User: The target is an LTXXQ motif family protein from Burkholderiaceae, possibly just one domain of it.

Target sequence: MTVATHDQVDTRISGLHTRLQITAAQEDLWQKVAQVMRDNAGTMDSLRQTRASHANSMSAVDDLKSYGQIADAHADGIRKLTSAFQALYDSMSDVQKKNADLIFQTDHHHSAKKG

Starting binder: SEEMTEEEMEEEAREYAEDLARRHRRIIARNPGLSPAERRNLLEAMFDFFALLNEGYISDPKRLELIRRIMLELAEQ

Predicted structure:
Amino acid sequence: MTVATHDQVDTRISGLHTRLQITAAQEDLWQKVAQVMRDNAGTMDSLRQTRASHANSMSAVDDLKSYGQIADAHADGIRKLTSAFQALYDSMSDVQKKNADLIFQTDHHHSAKKG
Amino acid sequence: SEEMTEEEMEEEAREYAEDLARRHRRIIARNPGLSPAERRNLLEAMFDFFALLNEGYISDPKRLELIRRIMLELAEQ
């Protein structure tokens, strides 16, 4: 199943490359971002498979530990993505930055934080 | 306490899809010069990044496709 997951990840990465108008000069920076995205997907897929393989034998504590591992890996993956993306973002034109800002607004706490 | 029902999966997917579609509508309203093709390309890019960012929690292809389908439906309204 990891092969099928890799195909979807690679398709989305390729789509973002096009939509962000990544230039030849930016390609090395883009490849670092793309590699983090692939690594994150692989790590999360592996952890989910491990959790599934133990589903019938997990105590409540085992389940919490497994969930915690997944949460930690996700948070770590986001930190690595942010670091790699920062470098790419700094290389972007104003037009590219505007487009990236529109695409990447992923967390809106408007009602809770604005109230 | 078993796995999510079909109805629970659709409800969860709708919450994500509504957030993406609402953000897209806000962007379109603030960028009236975007052509219909540019609007669609932006919506698809927003989804692709959402999927890549949330791969750890929503990497089930069935759930991601459900979110995408509902998002596209809401954006057409």

Advisor: Every structure and binding outcome here is predicted by computation, and none is measured.

User: What do Asn41→Gln, Ala45→Leu and Leu52→Val do in the binder's second helix?

Advisor: They are predicted to impair binding. Neither the start nor this mutant can be placed reliably on the target, so contacts offer no explanation. The start remains the incumbent.

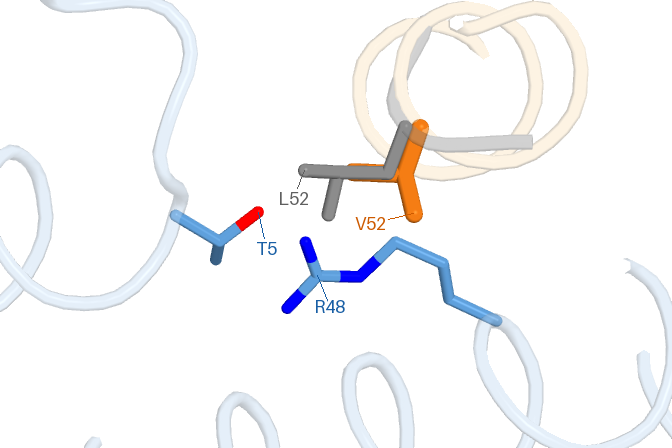
Leu52→Val near target Thr5 and Arg48, with the old binder overlaid on the new pose; old side chains are gray, new ones orange and target residues blue. Each close-up shows one of several predicted models, with close polar atoms joined by dashes; a bond that most other predictions lack is treated as absent in the text.

User: What about Arg23→Tyr with Glu44→Ile?

Advisor: Predicted affinity is essentially unchanged. Tyr23, in the first helix, hydrogen-bonds to the backbone of target Gln105 and rests against Gln105 and Thr106, while Ile44 meets target Arg19. These contacts bring no advantage over the start, which stays.

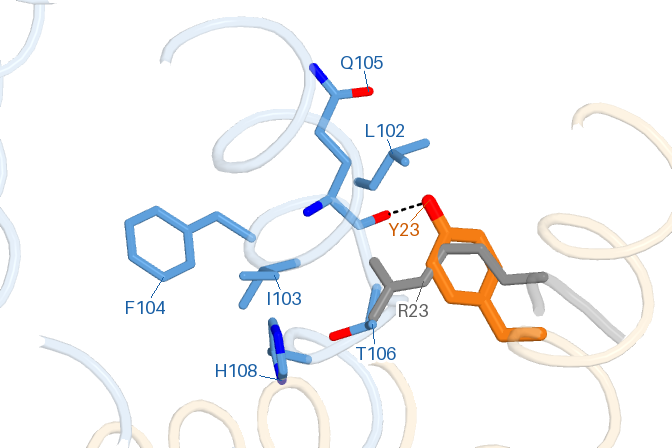
Arg23→Tyr beside the target stretch from Leu102 to Thr106.

User: And Ala51→Leu with Leu52→Met?

Advisor: That mutant ranks worse and is dropped. The neighboring second-helix positions receive a larger and a more flexible side chain, but the placement is still too uncertain to say why they do badly.

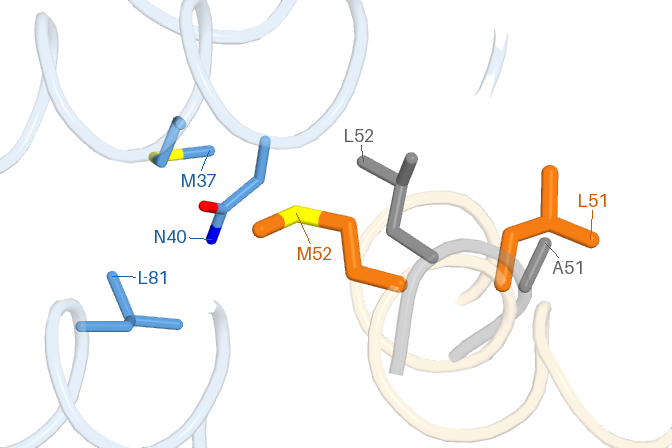
Ala51→Leu and Leu52→Met near target Met37, Asn40 and Leu81, with the old binder overlaid on the new pose.

User: How do Ala45→Leu and Leu52→Val fare by themselves?

Advisor: They are predicted to improve binding, and this becomes the incumbent. A defined interface emerges: Leu45 lies against target Arg19, Leu20 and Ile103, and Val52 against Arg12 and Met37. Both plausibly cover greasy surface, including the arginines' hydrocarbon stems, though their contributions cannot be separated. The first mutant differs only by Asn41→Gln, so that mutation appears to spoil this pair.

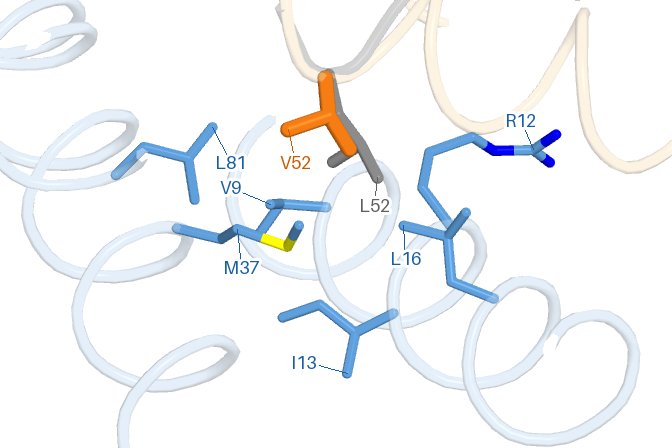
Leu52→Val among target Val9, Arg12, Ile13, Leu16, Met37 and Leu81.

User: What happens on adding Glu11→Ala, Glu55→Ala and Tyr57→Ile?

Advisor: Predicted affinity increases, and all three are kept. In the binder's loop after the second helix, Ala55 retains contact with target Ala41 but gives up the glutamate's salt bridge and backbone hydrogen bond to Arg48. Ile57 touches target His74, as the tyrosine does, and position 11 has no lasting contact either way. Compact nonpolar residues may suit this loop, but the contacts don't explain the gain.

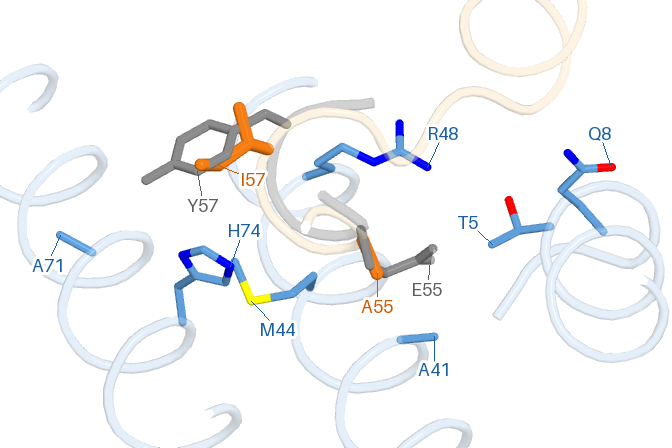
Glu55→Ala and Tyr57→Ile with target Ala41, Met44, Arg48 and His74.

User: What about shortening two second-helix side chains, with Leu42→Val and Glu44→Ala?

Advisor: The mutant ranks about level, so the incumbent holds. Leu42 sits against target Asn99 and Leu102, whereas valine only grazes Leu102 and Ile103. Ala44 still meets target Arg19, suggesting that the glutamate's charge is dispensable here.

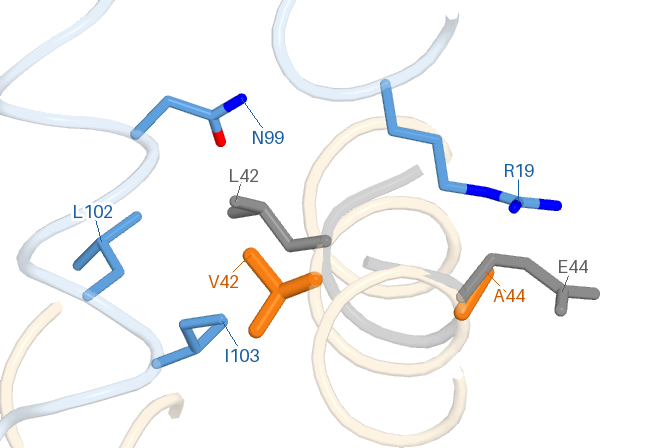
Leu42→Val and Glu44→Ala near target Arg19, Asn99, Leu102 and Ile103.

User: And Ala17→Gly with Glu76→Ala?

Advisor: The pair is computed to be favorable and joins the incumbent. Neither position, in the first and third helices respectively, holds a contact before or after, although binder Val52 now also reaches target Leu16. Glycine usually weakens a helix, so the reason is unclear; a small adjustment in how the binder sits is possible.

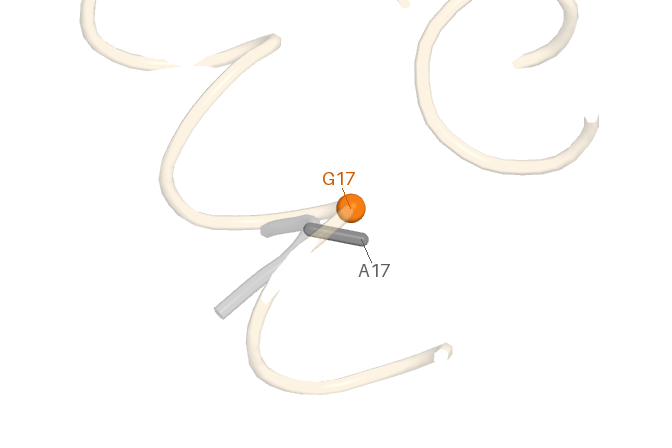
Ala17→Gly, with no target residue close enough to draw.

User: What comes of Arg25→Lys and Ala51→Gly?

Advisor: This mutant ranks better and takes over as incumbent. Position 25, in the first helix, has no stable contact with either side chain. Gly51 preserves a backbone hydrogen bond to target Gln8 while losing alanine's contact with Arg12. Elsewhere, binder Ala55 gains target Val9, and binder Phe49 loses Leu20 and Phe85. Removing the methyl group might let the helix settle closer, but Lys25 could also contribute.

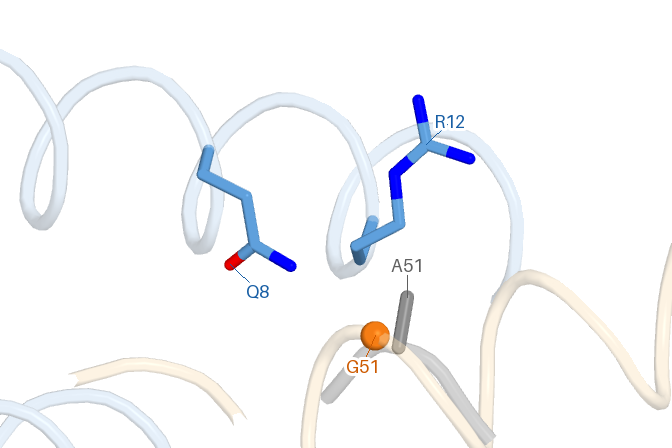
Ala51→Gly beside target Gln8 and Arg12.

User: How about Leu42→Tyr and Ser59→Asn?

Advisor: Predicted affinity decreases, and both are discarded. Tyr42 keeps leucine's contact with target Leu102 and adds a hydrogen bond to Asn99. In the loop, Asn59 matches serine, touching target Ala4 and Thr5 and hydrogen-bonding to Thr5. However, binder Asn31 loses its hydrogen bond to Gln105, and binder Leu34 leaves Leu102. The bulkier ring may displace these neighbors.

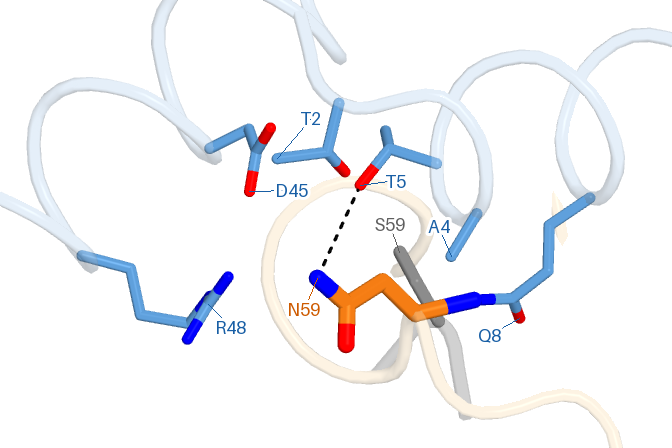
Ser59→Asn near target Ala4, Thr5 and Gln8.

User: What do Arg39→Lys and Leu72→Phe do?

Advisor: They are computed to be neutral and are not retained. These second- and third-helix positions have no persistent contacts in either form. Binder Arg26 gains a salt bridge to target Asp107 and binder Ile27 reaches Gln105, without evident benefit.

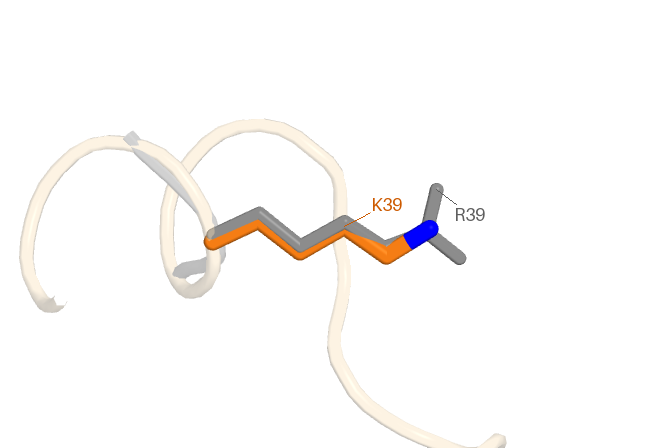
Arg39→Lys, with no target residue within drawing range.

User: And Ile27→Tyr, Leu34→Met and Glu44→Arg together?

Advisor: They are predicted to impair binding severely, so the incumbent stands. In the incumbent, Ile27 in the first helix and Leu34 in the following loop both lean on target Leu102, and Glu44 now forms a salt bridge with Arg19. The mutant has no trustworthy placement at all. Disturbing the nonpolar cluster and setting arginine against arginine are both plausible causes.

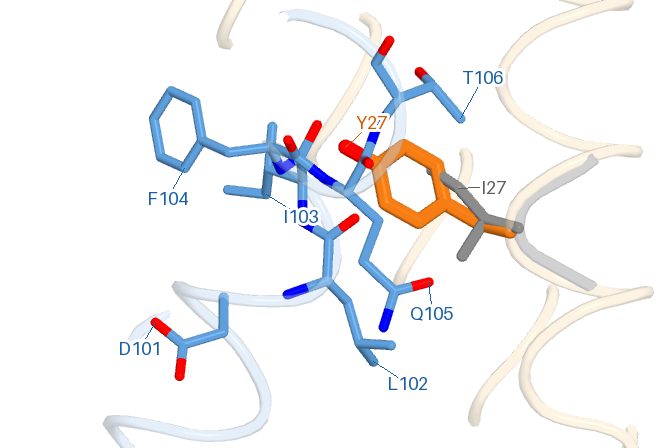
Ile27→Tyr near target Leu102 and Gln105, with the mutant overlaid on the earlier design's pose.

User: What about Met9→Ile and Tyr16→Gln in the first helix?

Advisor: Predicted affinity hardly moves, and neither is adopted. Neither position engages the target consistently, before or after. Binder Arg23 gains a hydrogen bond to the backbone of target Ile103, and binder Leu42 and Leu45 reach Asn99. Those gains may offset lost contacts with target Leu102, Gln8 and Thr5.

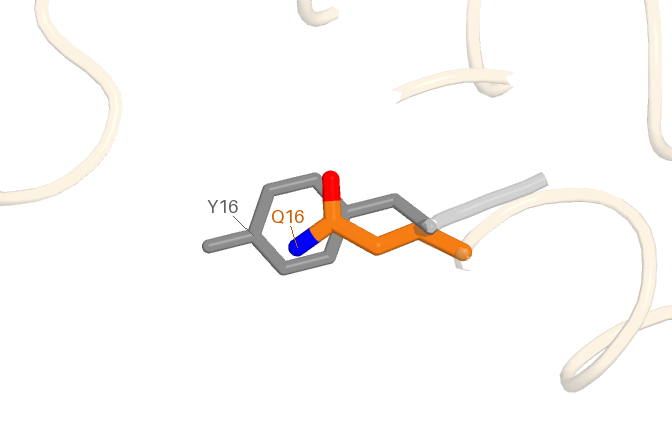
Tyr16→Gln, with no target residue near enough to show.

User: How does the combination of Leu42→His, Glu44→Arg and Arg68→Ile do?

Advisor: It ranks far worse and is rejected. His42 stays against target Leu102 and hydrogen-bonds to its backbone, while position 68, in the third helix, remains out of steady contact. Arg44 replaces the salt bridge to target Arg19 with two positive charges close together. Binder Gly51 also loses its bond to Gln8, and binder Ala55 leaves Val9 and Ala41. Repulsion is a likely contributor, since both Arg44 mutants fare badly, although neither isolates it.

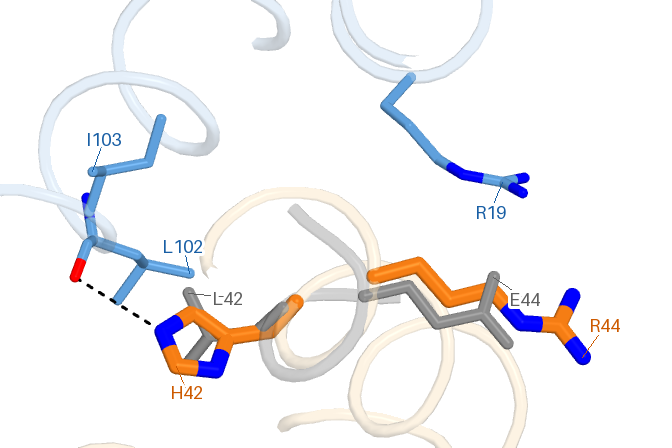
Leu42→His and Glu44→Arg with target Arg19, Leu102 and Ile103.

User: What follows from Glu2→Asn, Arg30→Lys and Ala55→Arg?

Advisor: Predicted affinity decreases sharply, leaving the incumbent in place. Near the binder's N-terminus, Asn2 loses a faint contact with the target's own Ala55. Lys30, in the first helix, brushes only Thr106, where arginine also brushes Gln105. Binder Arg55 gains a salt bridge to target Asp45 and a hydrogen bond to Thr5's backbone, but loses Val9. Hydrogen bonds from binder Asn31 and Gly51 disappear, as does Leu34's contact. The long arginine may disturb the wider fit.

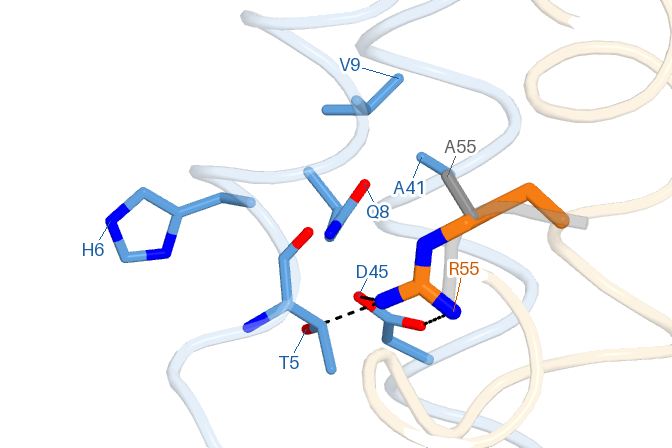
Ala55→Arg among target Thr5, Val9, Ala41 and Asp45.

User: And Arg30→Tyr, Leu34→Asn and Ile57→Leu?

Advisor: The set is computed to be strongly unfavorable and is left behind. Tyr30 only skims target Gln105, and Leu57 meets target Met44, as the incumbent's Ile57 does. The clearest loss is at binder position 34, where polar asparagine gives up leucine's contact with target Leu102. That may be the main cost, and a new salt bridge from binder Arg26 to Asp107 does not compensate.

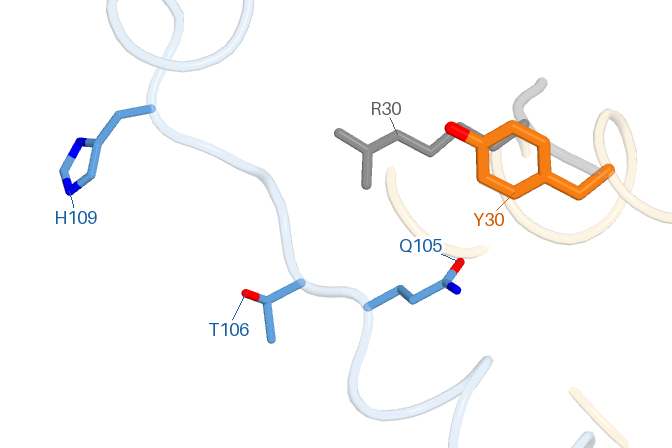
Arg30→Tyr near target Gln105, Thr106 and His109.

User: What about Gly51→Ala with Ala55→Pro?

Advisor: The mutant ranks about the same and is not carried forward. The binder shifts: Ala51 touches target Arg12 instead of hydrogen-bonding to Gln8, and Pro55 trades Val9 and Ala41 for Asn40, Met44 and His74. Binder Ile27, Asn31 and Leu34 lose contacts, while Leu42, Leu45 and Met46 gain them. This looks like an alternative fit of similar quality.

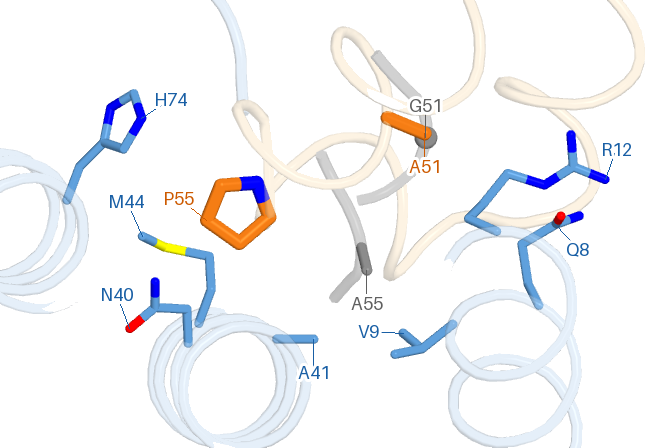
Gly51→Ala and Ala55→Pro with target Gln8, Arg12, Asn40, Met44 and His74.

User: Which design is best overall?

Advisor: The incumbent carrying Glu11→Ala, Ala17→Gly, Arg25→Lys, Ala45→Leu, Ala51→Gly, Leu52→Val, Glu55→Ala, Tyr57→Ile and Glu76→Ala. It ranks far better than the start, and its interface is predicted with confidence.

Final binder: SEEMTEEEMEAEAREYGEDLARRHKRIIARNPGLSPAERRNLLELMFDFFGVLNAGIISDPKRLELIRRIMLELAAQ

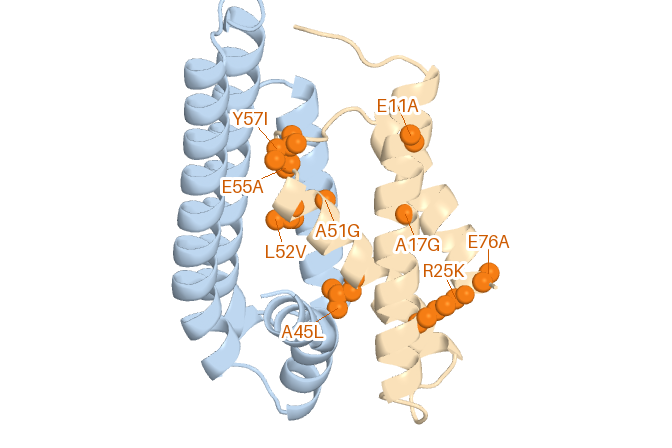
The whole final complex, with the target pale blue, the binder pale orange and side chains that differ from the start as orange spheres.

User: What does this target want from a binder?

Advisor: The predictions favor a helix presenting nonpolar side chains. Binder Leu45 covers target Arg19, Leu20 and Ile103, Phe49 covers Ile103 and Phe104, and Val52 meets Arg12 and Met37. Binder Phe47 also lies against Arg12. Acidic residues complement the target's arginines: Asp48, never varied, pairs with Arg12 and Arg19, and Glu44 with Arg19, though a neutral residue at 44 seems tolerated.

At one end, binder Ile27, Leu34 and Leu42 gather around target Leu102, with Asn31 hydrogen-bonding to Gln105. At the other, mostly compact residues fit: Ala55 against target Val9 and Ala41, Ile57 against Met44, and Leu64 against Gln8. Binder Gly51, Gly56 and Ser59 hydrogen-bond to target Gln8, Arg48 and Thr5, respectively.

The predictions disfavor glutamine at binder position 41. Less certainly, because these mutations come in groups, they disfavor arginine at 44 or 55 and bulky or polar replacements around target Leu102. An extra hydrogen bond or salt bridge does not appear to repay disturbing the surrounding fit.